Client: My target is a phage gp6-like head-tail connector protein from Bacillales: MSSLENVKLILDLFNCNETEEQLINLYLSRAANFVKNYCQIIDIPENLTSVIEDIAVIKYQLRGVEGIKSEGKGSLSESYIDSLPLDIIQQLDAHKDDRMVDIV

The starting design is a 92-residue minibinder: SPSPEEEREIKEAIAEIERLFEELIALIKKLLARAEREGSPPVELIRRRLMISKMMYQQFKESGGENASLEELEAYIKVLRESVERLKRANQ

Backbone model:
């Protein structure tokens, strides 16, 4: 199943319209770009696909809250990484460490 | 700084968010138990939803409400209520 379909099922969005699907795809793209930058990789390995989907779910759910913080009083998410649970960051850190192994 | 009335509304909003997270998690557990018996919807995706919701609740409890504005908390309540309503329908 595609990442779009997995996110739709995780969010219980069985009848989402095209606009909602495009929004989920935007969050998937943002999550993928974040992971690439954080882990310093070009291609997404299969073992990070579910992490990217989980990040997209979290960010999609918080989409209305994140817009509010731009007014200067919000504290629920100050940066992209601040809203992410520690378990997610630890999974990314573990992958990043594997890539940095000194075998050269 | 919030007024005393606004501070009371903030505390009420935080309590409502915690109640909604608890309701959400309970509904996901109910859906999971049914899916385990019936083989659908896909059990693995429901387990991921459950884990995500627990992680978000823990994050909220540790850092989410202490300095949040009332407007942020009300937006969070709206998001959680929509999720709860979808899960109630899924459990019907």

How does it sit on the target?

Consultant: All the structures and binding outcomes here are computed, and none is measured. The binder uses its second and third helices. On helix 2, Leu45 rests against target Asn6, Leu9 and Ile10, and Arg49 also touches Ile10. Arg48 forms salt bridges with target Glu53 and Asp54 and hydrogen-bonds to the backbone of Ser50.

Further along, Ile52 meets target Asp54, Val57 and Ile58; Met55 meets target Pro85, Asp87 and Ile88; and Met56 meets target Ile58, Gln61 and Leu62. Gln59 bonds to the target backbone at Asp82. On helix 3, Glu71 and Glu72 lean on target Ile68, Ala75 on target Val65, and Tyr76 on target Leu62 and Val65.

Client: Does binding survive Val79Asn in the binder intact?

Consultant: Yes, and it is predicted to improve. On helix 3, Val79 only grazes target Gln61. Asparagine hydrogen-bonds to the target backbone at Gln61 and Arg63, so its amide probably satisfies polar groups that valine cannot. Nearby, binder Glu82 gains a salt bridge with target Arg63, and binder Ser83 a hydrogen bond to target Gln61. This variant becomes the current lead.

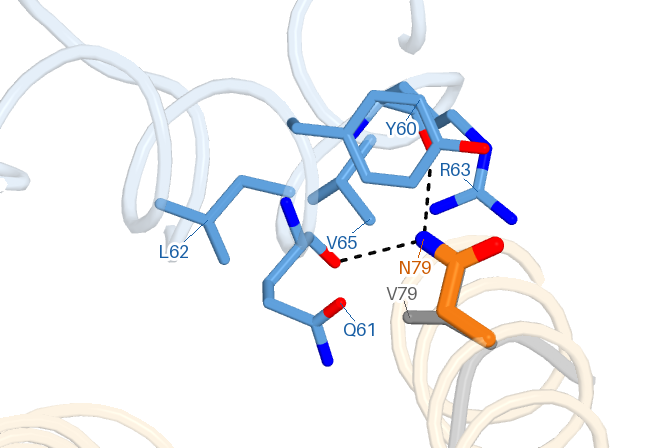
Val79Asn beside target Gln61, Leu62 and Arg63, with the old side chain gray, the new one orange and target residues blue. Only one of the repeated predictions is pictured each time, with dashes for its possible hydrogen bonds; only those that persist from model to model count as bonds in the text.

Client: Suppose Arg48Val/Ala68Val/Glu82Thr is added. What happens to binding?

Consultant: Predicted binding decreases sharply. Val48 touches target Ile10 but gives up arginine's bonds to target Ser50, Glu53 and Asp54. Thr82 loses the salt bridge to target Arg63, and Val68, in the binder's loop, loses touch with target Leu76. The missing charge pairs are a likely cause, though this variant cannot separate the replacements.

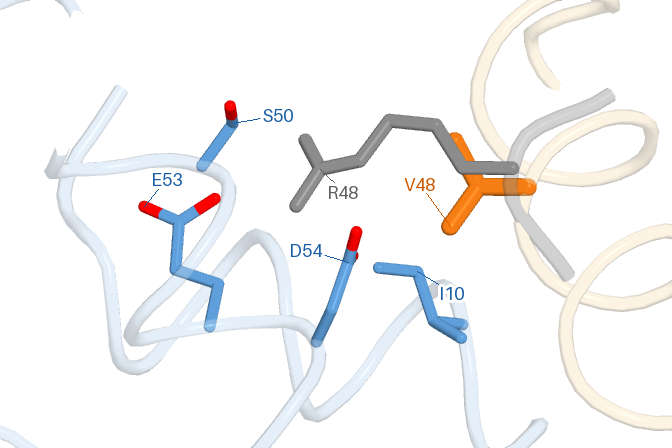
Arg48Val with target Ile10, Ser50, Glu53 and Asp54.

Client: What does Ser83Arg do to binding?

Consultant: It is predicted to weaken binding. The small serine on helix 3 hydrogen-bonds to target Gln61, which arginine merely brushes. Binder Asn79 and Glu82 also lose their packing and salt bridge, respectively, with target Arg63, suggesting that a long, positive side chain unsettles this polar cluster.

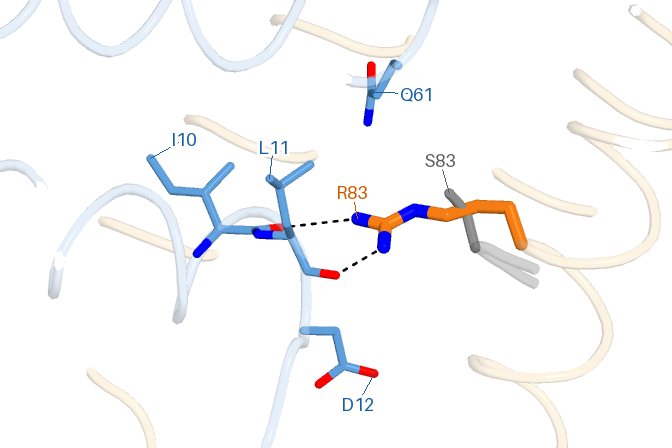
Ser83Arg with target Ile10, Leu11, Asp12 and Gln61.

Client: What is the prediction for complex formation with Leu45Lys/Glu72Lys/Leu73Gln?

Consultant: It is predicted to be about unaffected, so the current lead stays. Lys45 keeps leucine's contacts with target Asn6, Leu9 and Ile10, presumably through its hydrocarbon stem. On helix 3, Lys72 still touches target Val65 but drops glutamate's hydrogen bonds to target Ser75 and Ser77, which therefore look dispensable. Binder position 73 has no lasting contact either way, and the binder shifts on the target.

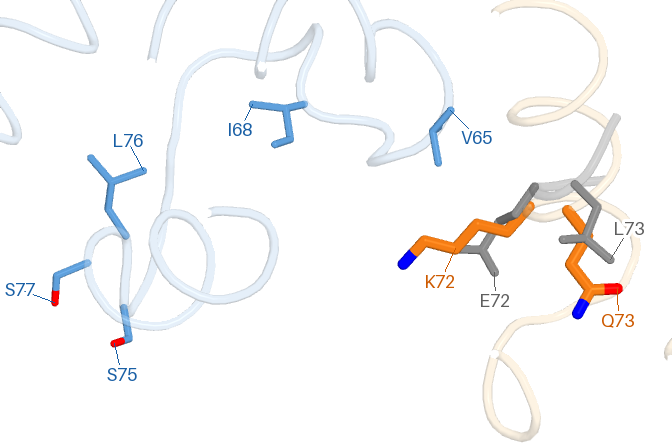
Glu72Lys/Leu73Gln with target Val65, Ile68, Ser75 and Ser77.

Client: Weaker or stronger: the binder with Met55Ser/Met56Asp/Glu71Tyr?

Consultant: Much weaker, by prediction. Ser55 keeps only target Pro85 among methionine's partners, Asp56 hardly reaches target Ile58 and Gln61, and Tyr71 loses target Ile68. A short, charged aspartate probably suits the greasy patch of target Ile58 and Leu62 poorly, but the other replacements may contribute.

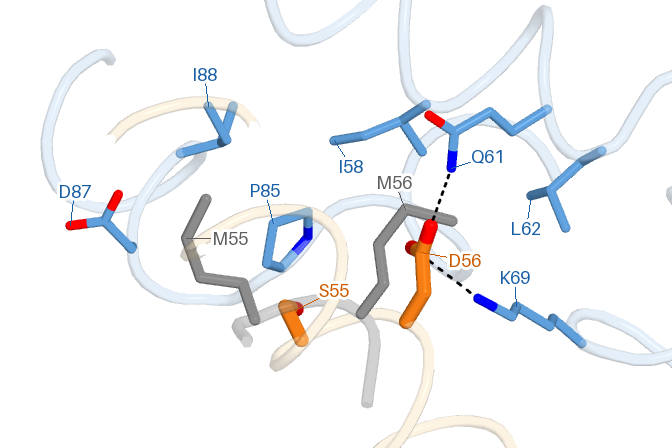
Met55Ser/Met56Asp with target Ile58, Gln61, Leu62 and Pro85.

Client: Does binding hold up under Ser63Val/Asn67Thr/Leu87Ala?

Consultant: Yes, predicted binding is about the same. In the binder's loop, Thr67 gives up asparagine's contact with target Gly74, and both it and Val63 just skim target Ser79. On helix 3, Ala87 keeps only a trace of leucine's contact with target Asp12. These positions seem peripheral, and none of the replacements is carried forward.

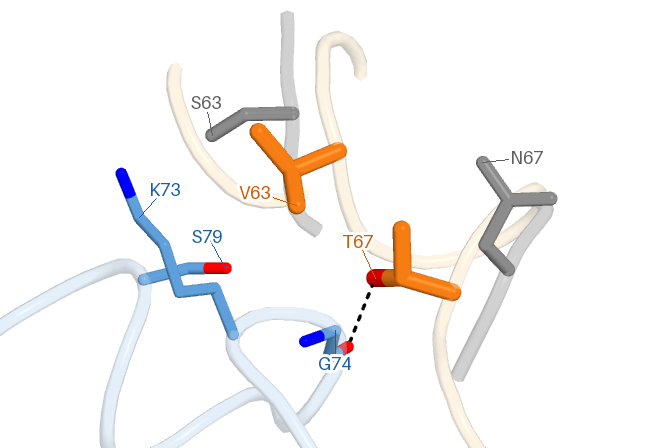
Ser63Val/Asn67Thr with target Lys73, Gly74 and Ser79.

Client: If Met55Gln/Ser63Thr/Ala75Val goes in, what happens to binding?

Consultant: Predicted binding stays put, as does the current lead. Gln55 loses target Ile88 but still lies against Pro85 and adds a hydrogen bond to Asp87, plausibly an even trade. Val75 settles against target Gly64 and Val65, where alanine makes little contact, without evident benefit. Binder position 63 stays clear of the target.

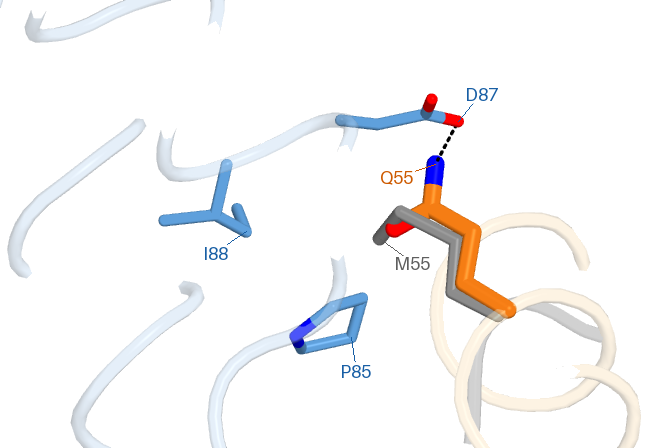
Met55Gln with target Pro85, Asp87 and Ile88.

Client: What does Arg48Thr alone do to binding?

Consultant: It greatly weakens predicted binding. Threonine scarcely reaches target Ile10 and Asp54, and the salt bridges to Glu53 and Asp54 disappear along with the backbone bond to Ser50. Binder Arg86 also loses its hydrogen bond to target Leu11. This single replacement shows that Arg48 matters, probably because it has both the length and the charge for that acidic patch.

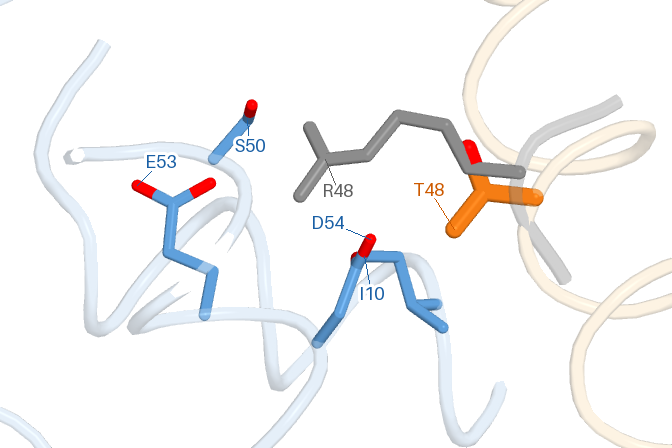
Arg48Thr with target Ile10, Ser50, Glu53 and Asp54.

Client: Predict the effect of Leu45Phe/Arg49Phe/Leu87Gln on complex formation.

Consultant: Complex formation is predicted to be favoured. Phe45 keeps leucine's partners and adds target Met1. Phe49 gives up arginine's salt bridge to target Asp12 and backbone bond to Ile10, and nestles among target Ile10, Leu11, Val57 and Gln61. Gln87 has only a faint contact with target Asp12. The rings plausibly cover this largely nonpolar surface better, though no replacement can take the credit alone. All three join Val79Asn in the current lead.

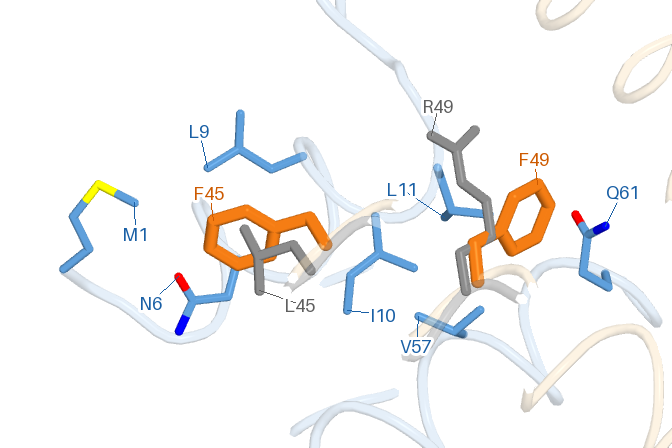
Leu45Phe/Arg49Phe with target Met1, Leu9, Ile10, Leu11 and Val57.

Client: Weaker or stronger with Arg48Met/Met56Phe/Gln87His?

Consultant: Far weaker, according to the prediction. This variant cannot be placed reliably on the target, so there are no new contacts to explain it. Methionine lacks the charge that pairs Arg48 with target Glu53 and Asp54, which could be enough. A rigid ring might also fit poorly where Met56 meets target Ile58 and Leu62, while Gln87 has little contact to lose.

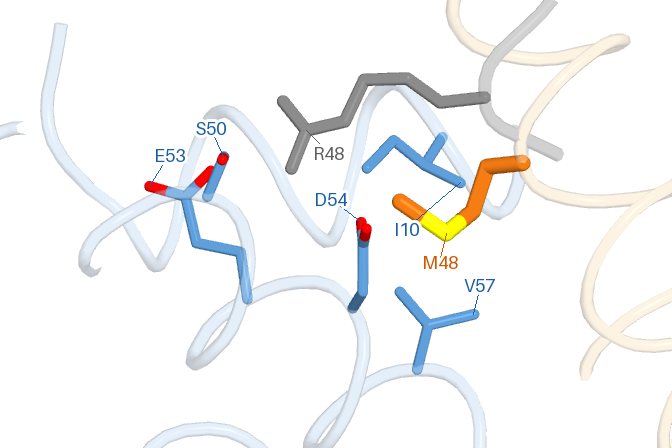
Arg48Met, laid onto the earlier design's pose, with target Ser50, Glu53 and Asp54.

Client: Does binding survive Arg86Lys intact?

Consultant: Yes, it is predicted to be essentially intact. On helix 3, Arg86 hydrogen-bonds to the backbone of target Leu11 and rests on Leu13, but lies near the like charge of target Arg63. Lysine only grazes target Leu11, Asp12 and Leu13, and binder Phe49 loses some packing. That hydrogen bond appears not to be essential. The current lead keeps arginine.

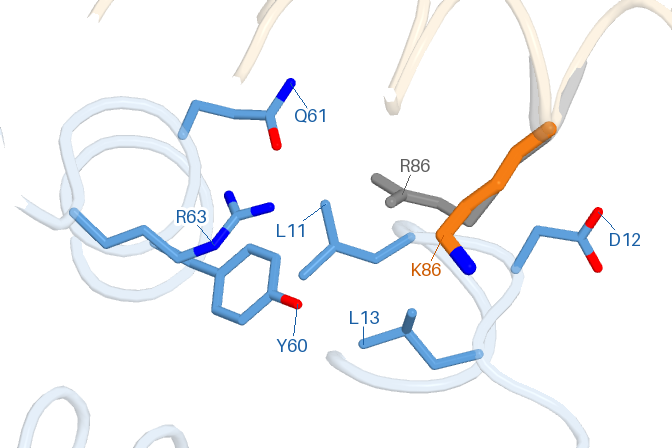
Arg86Lys with target Leu11, Asp12, Leu13 and Arg63.

Client: Say Ile52Met/Asn67Asp/Ser83Val is introduced. What happens to binding?

Consultant: Predicted binding falls steeply, and the binder sits in a different pose. Met52 keeps target Asp54 and Val57 and adds Phe14 and Ile58. Val83 exchanges serine's hydrogen bond to target Gln61 for contact with Phe14, and Asp67 loses target Lys73. The added contacts belong to another arrangement and need not mean a better fit; which replacement drives the move is unclear.

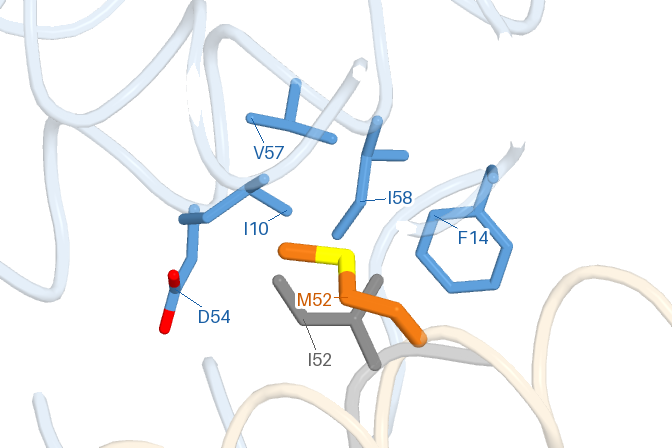
Ile52Met with target Phe14, Asp54, Val57 and Ile58.

Client: What does Met51Arg/Met56Leu/Tyr76Leu do to binding?

Consultant: It weakens modelled binding a great deal. Arg51, at a previously unengaged helix 2 position, forms a salt bridge with target Asp54. Leu56 keeps methionine's partners and adds target Phe14, while binder position 76 trades target Leu62 and Leu76 for Val65. The binder shifts, and its Phe49 slides from target Ile10 and Leu11 to Leu13 and Phe14. That displacement may outweigh the new salt bridge.

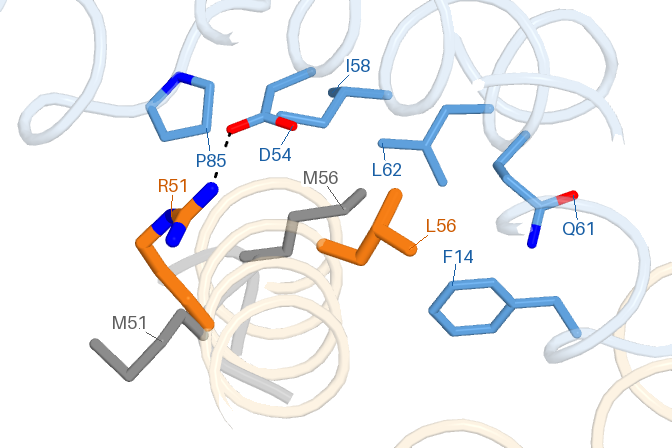
Met51Arg/Met56Leu with target Phe14, Asp54, Ile58 and Leu62.

Client: How should Arg48Tyr/Ile52Ala/Glu72Asp affect complex formation?

Consultant: It is predicted to be strongly disfavoured. The binder docks differently: Tyr48 and Ala52 lie by target Pro85, leaving the Glu53, Asp54 and Val57 patch that arginine and isoleucine cover. Asp72 keeps none of glutamate's contacts with the target loop. Losing both charge and nonpolar bulk probably leaves helix 2 unanchored.

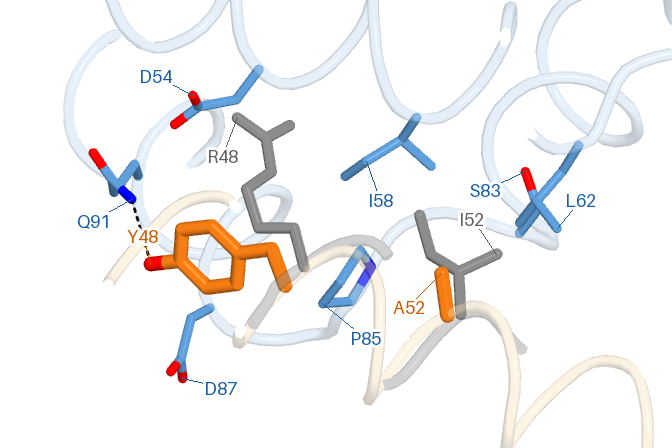
Arg48Tyr/Ile52Ala, with the old binder laid onto the new pose, beside target Asp54, Pro85 and Asp87.

Client: Weaker or stronger: the binder with Met55Gly/Ser63Asp/Glu72Ala?

Consultant: Neither, by prediction, and the current lead stands. Gly55 retains only a glancing contact with target Pro85. Ala72 keeps target Ile68 but loses the rest, including the hydrogen bonds to Ser75 and Ser77, and binder position 63 remains out of contact. Met55 and Glu72 apparently contribute less than their contacts suggest.

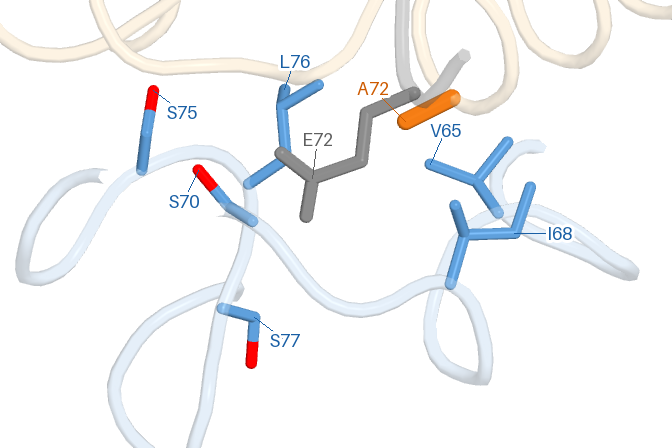
Glu72Ala with target Val65, Ile68, Ser75 and Ser77.

Client: Does binding come through Arg86Val intact?

Consultant: No, it is predicted to weaken severely. Valine loses arginine's hold on target Leu11 and Leu13, and binder Arg48, Met55 and Met56 each lose some packing. Since lysine is tolerated without the backbone bond, length or positive charge may be what counts here, perhaps because target Asp12 is close.

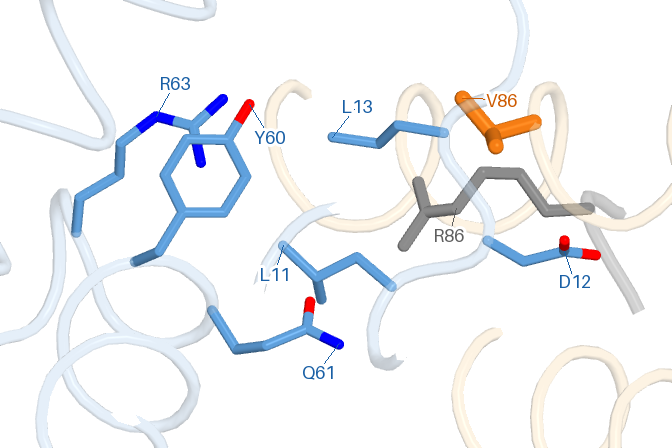
Arg86Val with target Leu11, Asp12, Leu13 and Arg63.

Client: What happens to binding if Met56Tyr/Ala68Gly/Ala90Met is introduced?

Consultant: Predicted binding decreases drastically, and with no dependable placement, contacts cannot say why. In the current lead, Met56 fits against target Ile58, Gln61 and Leu62, Ala68 touches target Leu76, and Ala90 on helix 3 brushes target Asp12. Tyrosine may be too bulky and glycine may loosen the loop, but both are conjecture.

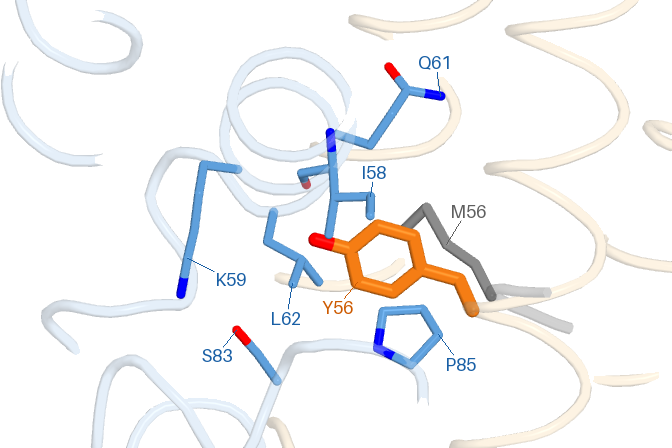
Met56Tyr, laid onto the earlier design's pose, with target Ile58, Gln61 and Leu62.

Client: Which design comes out best overall?

Consultant: The one carrying Leu45Phe/Arg49Phe/Val79Asn/Leu87Gln, which has a confidently modelled interface and is predicted to bind far better than the start: SPSPEEEREIKEAIAEIERLFEELIALIKKLLARAEREGSPPVEFIRRFLMISKMMYQQFKESGGENASLEELEAYIKNLRESVERQKRANQ

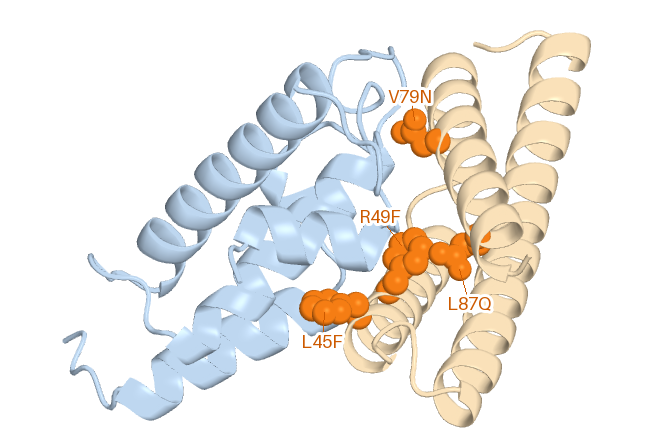
The whole final complex, with the target pale blue, the binder pale orange and side chains that differ from the start as orange spheres.

Client: So what does this target want from a binder?

Consultant: On helix 2, the predictions favour Arg48 against target Glu53 and Asp54; every variant replacing it fares far worse. Around it they favour nonpolar packing: Phe45 and Phe49, which arrive together, over the target Ile10 region, and Ile52 and Met56 along the target helix from Asp54 to Leu62. Variants changing Ile52 or Met56 all do badly, though always alongside other replacements.

On helix 3, they favour compact hydrogen-bonding side chains, Asn79 and Ser83, at the target Gln61 and Arg63 patch, and a long, positive arginine or lysine at position 86. Binder positions 55, 63, 72 and 87 can accept quite different side chains in some combinations. The predictions argue against an uncharged residue at 48, arginine at 83, valine at 86, and new contacts gained by pulling helix 2 off its usual partners.